The starting design is an antibody Fv set against a NusG-like N-terminal domain-containing protein.

Target: MIESNKNWYAIYVRSRSEKKVAIELDATGIDYYLPIIRVLKTWSDRKKWIEEPLFKSYIFVNIDQSEFYKAINIPNSVRYISFEGKAVVIPPQQIEAIKYFLEEINPPQVDEMEMKKGMKVEIILGNLTGLKGELIELNGKERVKIRIDVVNKSITLQIPKNKLKVIK

Starting design: VH: QVQLVQSGAEVKKPGSSVKVSCKASGGSFSFTTIHWVRQAPGQGLEWMGEIEVILGFTDYNQRFKGRVTITADESTSTAYMELSSLRSEDTAVYYCARIAYEDGVDAMDIWGQGTLVTVSS VL: DIVMTQTPLSLSVTPGQPASISCRSSQSLVDDYGINWLHWYLQKPGQSPQLLIYEVSNRFSGVPDRFSGSGSGTDFTLKISRVEAEDVGVYYCMQDLDRPYTFGQGTKLEIK

In silico complex, binder last:
Amino acid sequence: MIESNKNWYAIYVRSRSEKKVAIELDATGIDYYLPIIRVLKTWSDRKKWIEEPLFKSYIFVNIDQSEFYKAINIPNSVRYISFEGKAVVIPPQQIEAIKYFLEEINPPQVDEMEMKKGMKVEIILGNLTGLKGELIELNGKERVKIRIDVVNKSITLQIPKNKLKVIK
Amino acid sequence: QVQLVQSGAEVKKPGSSVKVSCKASGGSFSFTTIHWVRQAPGQGLEWMGEIEVILGFTDYNQRFKGRVTITADESTSTAYMELSSLRSEDTAVYYCARIAYEDGVDAMDIWGQGTLVTVSS
Amino acid sequence: DIVMTQTPLSLSVTPGQPASISCRSSQSLVDDYGINWLHWYLQKPGQSPQLLIYEVSNRFSGVPDRFSGSGSGTDFTLKISRVEAEDVGVYYCMQDLDRPYTFGQGTKLEIK
Repeated sequence: MIESNKNWYAIYVRSRSEKKVAIELDATGIDYYLPIIRVLKTWSDRKKWIEEPLFKSYIFVNIDQSEFYKAINIPNSVRYISFEGKAVVIPPQQIEAIKYFLEEINPPQVDEMEMKKGMKVEIILGNLTGLKGELIELNGKERVKIRIDVVNKSITLQIPKNKLKVIK
Repeated sequence: QVQLVQSGAEVKKPGSSVKVSCKASGGSFSFTTIHWVRQAPGQGLEWMGEIEVILGFTDYNQRFKGRVTITADESTSTAYMELSSLRSEDTAVYYCARIAYEDGVDAMDIWGQGTLVTVSS
Repeated sequence: DIVMTQTPLSLSVTPGQPASISCRSSQSLVDDYGINWLHWYLQKPGQSPQLLIYEVSNRFSGVPDRFSGSGSGTDFTLKISRVEAEDVGVYYCMQDLDRPYTFGQGTKLEIK
């Protein structure tokens, strides 16, 4: 088994397309990182926690040579961040510094909290990792039913508790 | 408290370059964006560009394309703006300003005192 | 480029009276999250600009509650309920939805 020689790069994307590009990178199987900051904003007539890109118009990819063309051809991707005509390799330490910073400023997770109906949850294992929802039913000790809101619709899933974390 | 302190006024001849410094104190420098905004005498504000400090990524107003270079030095908490091929219409006060990501105010909240650059023969 | 147009460009107000400044953008400033990327700055005589209102209606720390902002999309308004002598200066609206970021022309507020 040969280990790939991947490096971190930054892709400049169209404004307000960062999450769309992240979804496409994920679907394509490319290793990526979109730094997200959680901020409390006044939205219309209420306050809401918003998850927004930390860096407007940038997303990071961890790719090898075989993925270079594929990553930049994602719709709304514009160019690699480059110096003197070559894409800049981003030191992994800078990626880890960003992650550490976000752990310091984002609201703390509720790790040991007893699960209750109405709690917000995030899937942390498996193919649906990163999806957020609301706990709607407790089905014994090992599984729960959650609702995931997707653009004016809700999807109900039964999912093992060990694939979730309670958020907020 | 967070401050941005800029270098002093400069008088330059047409065709030369100027490099203005902007030193930050009292807060995180690495996780900020530093913007440069200029104001010609009696005129409004004009955005020149920005730098995302931790990564060194820049974006420039196309009106200055090829003449402006923005850099940052994390070790000294100092950002720089260099404007080359100066013309008389580049006579202006040059401001640096920051956005700090940690407080959720996504707007230029702290401004330097300004640096007057006069371009005359 | 998004063009920001302020009206009026100059305003003379008796102390204690209200003032209103309009800002119009050439395109909508609303993002996918419903946030309008419109800010207001005040530049007092001889000073650097200072943040007054961010994201349409949020007063920055230390800004008196006589200042308020409203609007959405392409039309925005800054209001001062009772003008005081310290409010003299030039008011700018500014968008940072899309690069290059742009300011309005400025509105000079004077007393009397």

Binder residues carry H: or L: for the heavy or light chain, numbered sequentially along each; target residues have no prefix. The structures are computed, and each effect on binding is a judgment drawn from the predicted interface, with nothing measured.

In CDR-H2, H:L55 and H:F57 cover a largely hydrophobic patch that includes F55, Y58, F60 and I81, while H:F31 rests on a helix. CDR-H3 reaches L54 and K56, and the light chain meets the basic residues R16, K19 and K41.

## Trial 1: L:D32T

L:D32, in CDR-L1, only brushes R16 and K20. Against the starting design, the predicted binding outcome for threonine is a wash, and aspartate stays. Threonine still grazes R16, suggesting that the charge here contributes little.

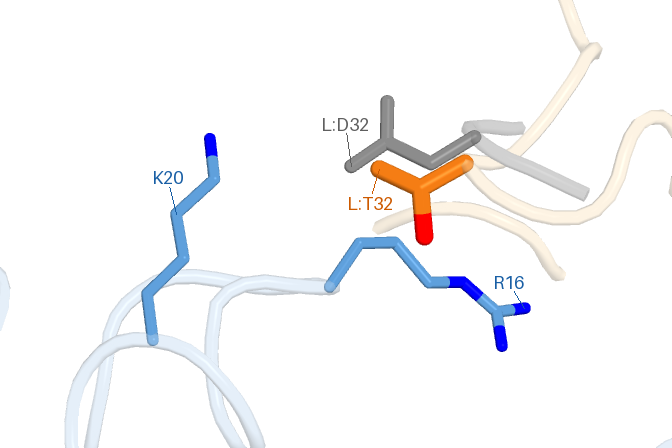
L:D32T beside R16 and K20, with the old side chain gray, the new one orange and target residues blue. These views use one predicted model apiece and draw its polar contacts as dashes; the description keeps to bonds found in a majority of the models.

## Trial 2: H:L55P + L:G34D

H:L55 nestles among F55, F60, Q94 and I98, while L:G34 skims W43. The pair registers as a large computed regression and is dropped. No reliable pose emerges. Proline may sacrifice packing and distort CDR-H2, but the aspartate could share the blame.

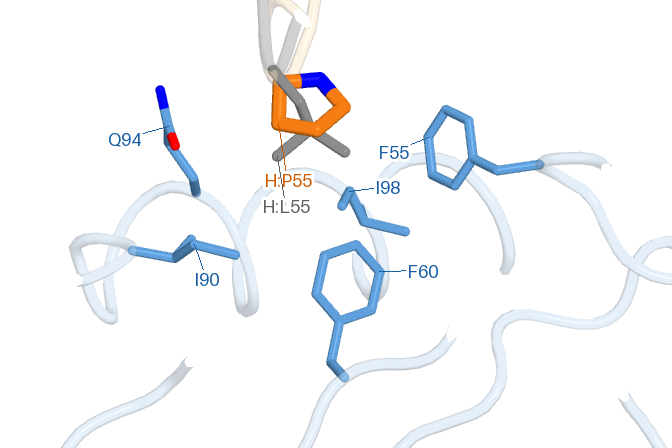
H:L55P laid onto the earlier pose, near F55, F60, I90, Q94 and I98.

## Trial 3: L:G34M + L:W37E

L:G34 lies at the edge of W43, and the framework residue L:W37 lightly touches K41, E52 and K56. The expected consequence is preserved binding, and neither replacement is kept. Methionine merely grazes W43, while glutamate forms a salt bridge with K56, perhaps only repaying the cost of stripping water from the charges.

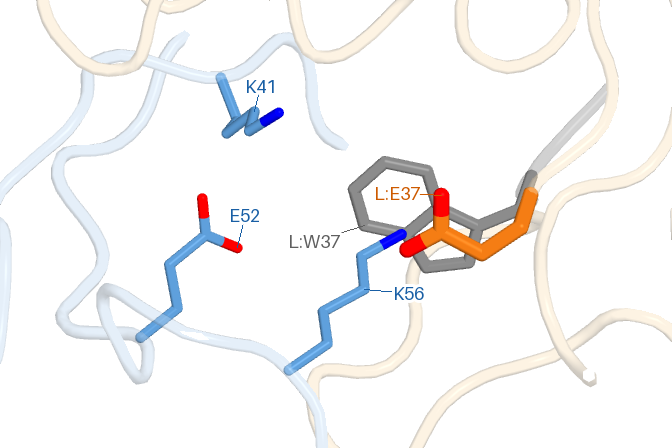
L:W37E with K41, E52 and K56.

## Trial 4: H:F31Y

H:F31, in CDR-H1, lies against I98 and F101. When tyrosine is modeled, the complex is greatly destabilized, so phenylalanine stays. The variant cannot be placed with confidence. Since tyrosine adds only a hydroxyl, this nonpolar site may lack room or a hydrogen-bond partner for it.

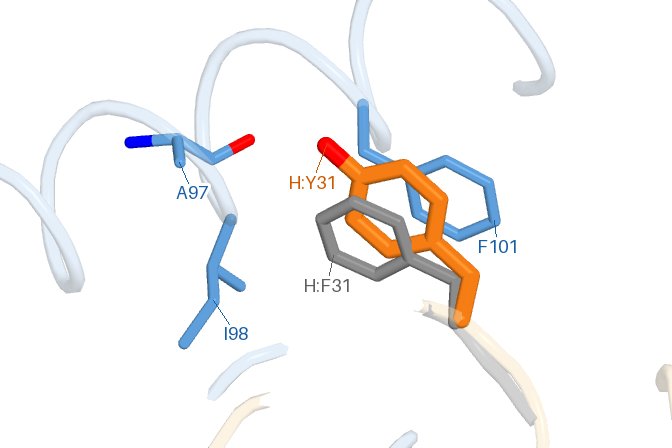
H:F31Y laid onto the earlier pose, near A97, I98 and F101.

## Trial 5: H:Y101R

H:Y101, in CDR-H3, leans on L54. Arginine seems to enhance predicted affinity, and this becomes the best design so far. It lies along I37 and L54, forms a salt bridge with E52 and hydrogen-bonds to the backbone of P53 and L54. Meanwhile H:D106 switches its salt bridge from K56 to K41. Arginine probably suits the site because its hydrocarbon stem preserves packing while its charged tip satisfies an acid and backbone carbonyls.

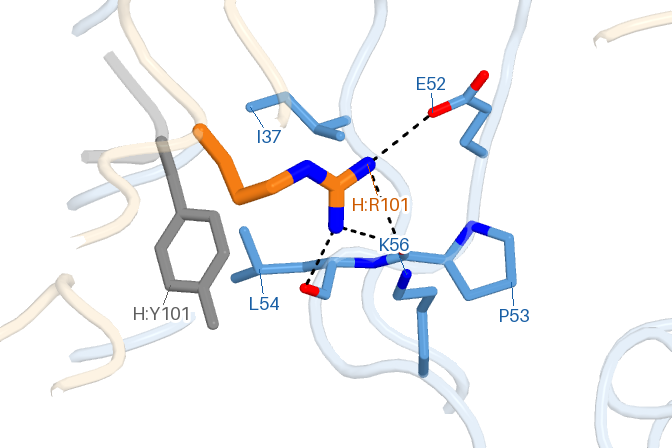
H:Y101R with I37, E52, P53, L54 and K56.

## Trial 6: H:R101L + L:D31S

H:R101 holds that polar network, and L:D31 rests against R16, near the like-charged E52. Compared with the best design so far, the predicted outcome is a loss, and both are discarded. Leucine contacts L54 and F55 but cannot make arginine's polar bonds, and serine scarcely reaches R16. Either could explain the decline.

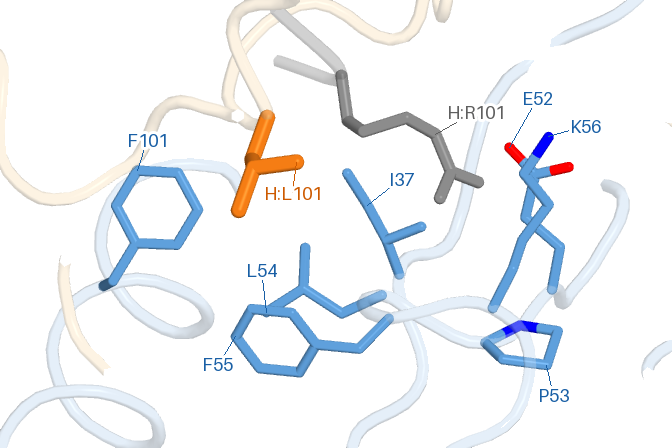
H:R101L among I37, E52, P53, L54 and F55.

## Trial 7: H:I54F + L:Y33D

H:I54 contacts F55 and I155, its backbone hydrogen-bonding to K153, while L:Y33 lies against K19, W43 and I50. The pair is a computed improvement on the best design so far, and both are carried forward. H:F54 settles on the helix at Q94, A97 and I98, whereas L:D33 finds no lasting partner. The ring may cover the helix better, and the acid may suit its basic surroundings, but their contributions cannot be separated.

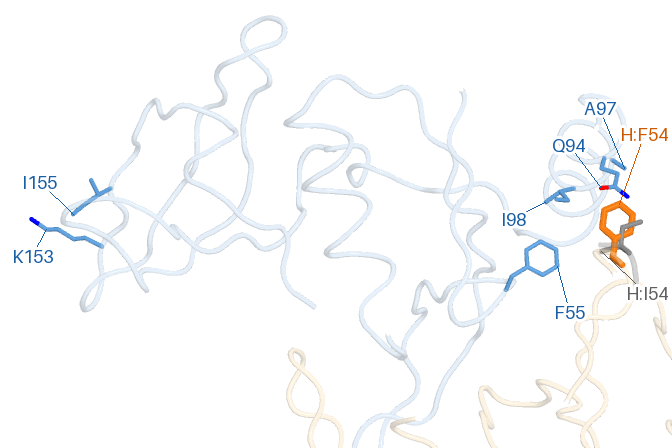
H:I54F with F55, Q94, A97, I98, K153 and I155.

## Trial 8: L:N58R

L:N58, in CDR-L2, makes glancing contact with T42. The modeled consequence of arginine is essentially unchanged binding, and it is not adopted. Its positive charge lands near K41, which may offset any benefit of its longer reach.

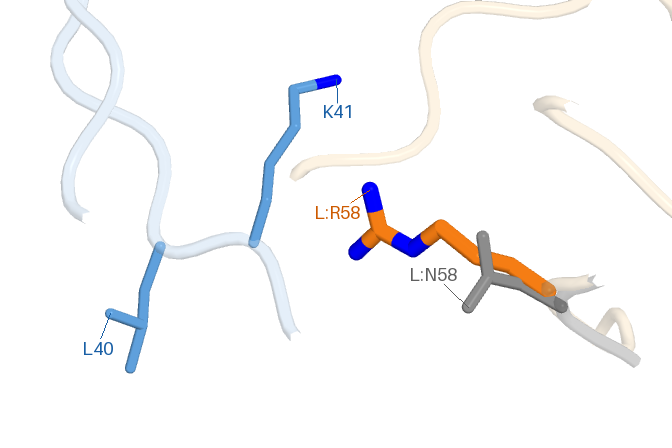
L:N58R near L40 and K41.

## Trial 9: H:F57D

H:F57 sits against A10, Y58 and I81. When aspartate is modeled, the complex is severely destabilized, and the ring is retained. The variant adopts a different pose, with H:D57 paired to R14. A small charged group is probably a poor substitute on this hydrophobic surface, even if it finds a salt bridge elsewhere.

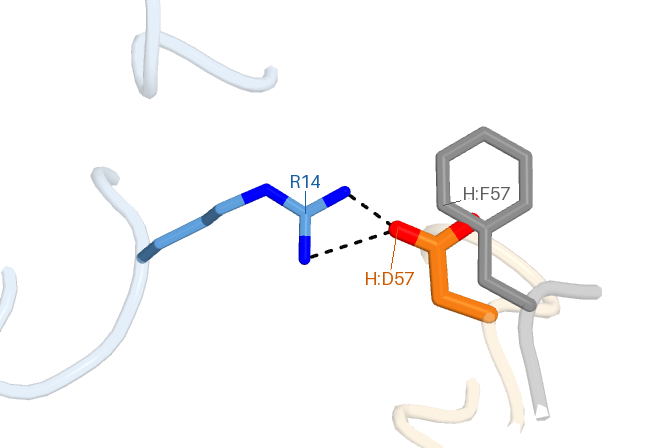
H:F57D and R14, with the old binder laid onto the new pose.

## Trial 10: L:R99L

L:R99, in CDR-L3, hydrogen-bonds to Y12, S15, S57 and the backbone of K56. Leucine seems to diminish predicted affinity sharply and is rejected. It only brushes Y12, and H:D59 loses its hold on that tyrosine too. Arginine likely organizes a polar cluster that a hydrocarbon cannot sustain.

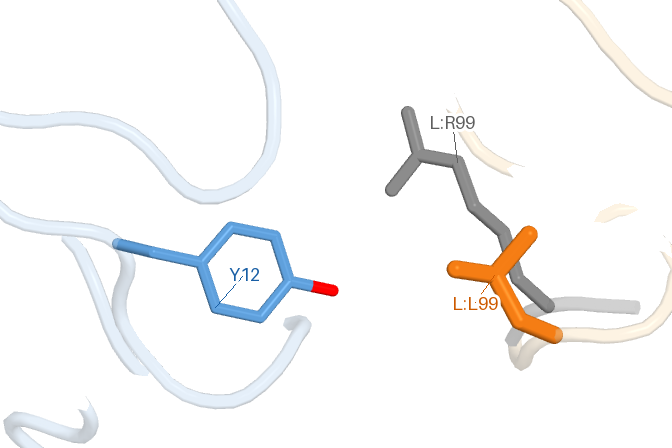
L:R99L beside Y12.

## Trial 11: H:L55P + H:I99T

H:L55 presses on F55 and F60, while H:I99, in CDR-H3, just reaches K56. The predicted outcome against the best design so far is a heavy loss, and neither is kept. The pose changes, leaving proline against Y12 and threonine without a steady contact. Proline is the likelier cause, although H:I99 might also support its own loop.

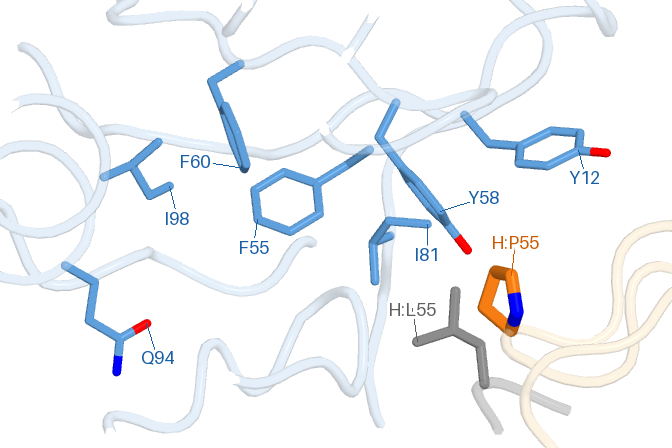
H:L55P with Y12, F55, Y58 and F60.

## Trial 12: H:F54I + L:F60Y

H:F54 covers Q94, A97 and I98; the framework residue L:F60 has no consistent target contact. The pair is a computed regression and is set aside. Isoleucine returns to F55, with a hydrogen bond from its backbone to Q94, and L:Y60 remains unengaged. Lost helix packing is the plausible cause, though it is not isolated.

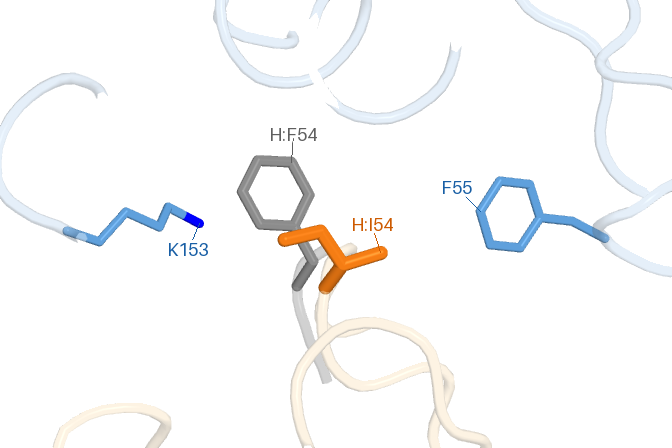
H:F54I near F55 and K153.

## Trial 13: H:F54I + H:R101L

H:F54 rests on the helix, and H:R101 engages I37, E52 and the backbone of P53 and L54. The expected consequence is weakened binding, so neither is adopted. Isoleucine again shifts to F55, and leucine offers only nonpolar contact with L54. Both replacements remove interactions that appear useful, and their shares are unknown.

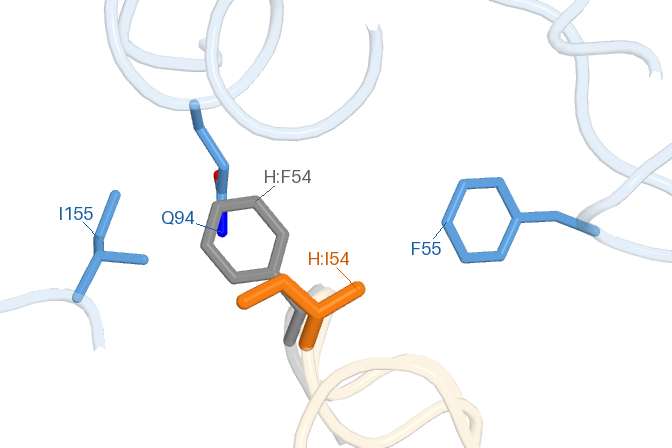
H:F54I with F55, Q94 and I155.

## Trial 14: H:L55F + H:R101F

H:L55 contacts the target's F55 and F60, while H:R101 bonds to E52 and the adjoining backbone. When both phenylalanines are modeled, the complex is destabilized, and the pair is dropped. H:F55 extends its contacts to I90, Q94 and I98, and H:F101 lies on I37 and L54. The added packing apparently fails to replace arginine's polar bonds, though the effect of H:L55F alone remains open.

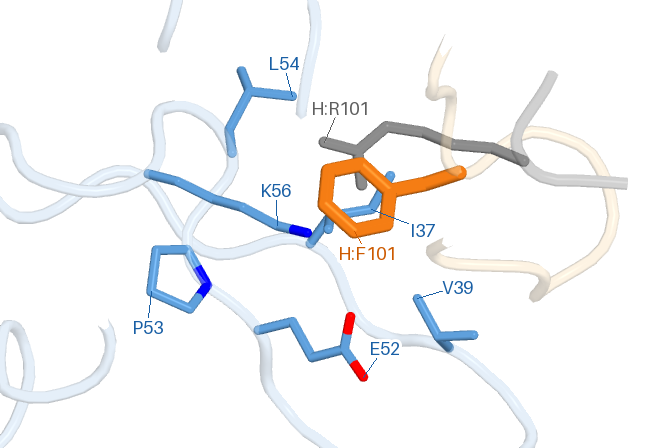
H:R101F among I37, V39, E52, P53, L54 and K56.

## Trial 15: H:G104A + L:N58I

H:G104, in CDR-H3, shares a backbone-to-backbone hydrogen bond with L40, and L:N58 grazes T42. Together the replacements seem to enhance predicted affinity, and both are carried forward. Alanine loses that bond and only skims V39, but isoleucine fits against T42 and W43. Nearby, L:I35 gains contact with I50 and the L:G34 backbone bonds to R46. Nonpolar contact with W43 may supply what the earlier arginine did not, although alanine could also help by stiffening its loop.

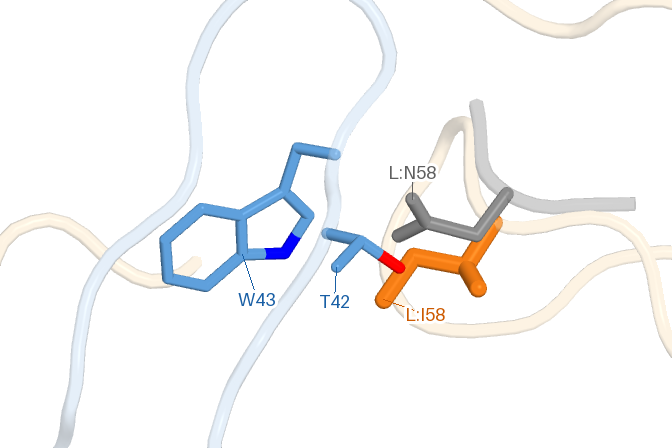
L:N58I beside T42 and W43.

## Trial 16: H:L55P

H:L55 still rests on F55 and F60. Relative to the best design so far, the predicted outcome for proline alone is a large loss, and leucine stays. The binder changes pose, bringing proline against Y12, V78 and R79. Proline is thus sufficient for the damage, probably because it shortens the side chain and constrains the loop backbone.

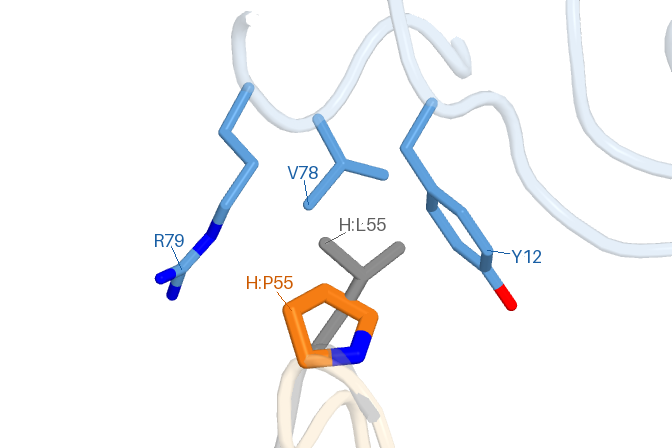
H:L55P with Y12, V78 and R79, the old binder laid onto the new pose.

## What the target asks of a binder

The overall best design comes from trial 15. It carries H:I54F + H:Y101R + H:G104A + L:Y33D + L:N58I and is predicted to bind far better than the start, with a confidently modeled interface.

Final design: VH: QVQLVQSGAEVKKPGSSVKVSCKASGGSFSFTTIHWVRQAPGQGLEWMGEIEVFLGFTDYNQRFKGRVTITADESTSTAYMELSSLRSEDTAVYYCARIAREDAVDAMDIWGQGTLVTVSS VL: DIVMTQTPLSLSVTPGQPASISCRSSQSLVDDDGINWLHWYLQKPGQSPQLLIYEVSIRFSGVPDRFSGSGSGTDFTLKISRVEAEDVGVYYCMQDLDRPYTFGQGTKLEIK

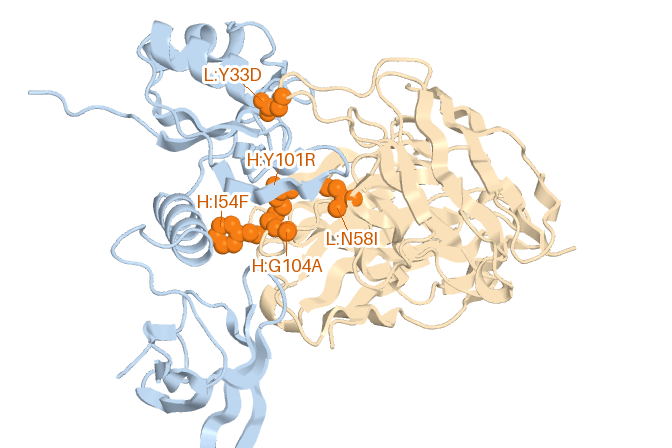
The final complex, with the target pale blue, the binder pale orange and side chains that differ from the start as orange spheres.

The predictions favor a hydrophobic center built from H:F31, H:F54, H:L55 and H:F57, covering the target's F55, Y58 and F60 and the helix around I98. Beside it they favor arginines: H:R101 for E52 and the neighboring backbone, and L:R99 for the polar cluster around Y12 and S57.

At the rim, they appear to favor a nonpolar L:I58 against W43, a small H:A104, and an acidic L:D33, which pairs with K19 in the final model. These replacements, like H:I54F, arrived in pairs, so their individual value is less certain.

The predictions disfavor proline in place of H:L55, a hydroxyl on H:F31, an acid in place of H:F57, and nonpolar substitutes for L:R99 and probably H:R101. A new salt bridge alone promises little: the clearest predicted gain from a charge comes where the same side chain also packs and hydrogen-bonds.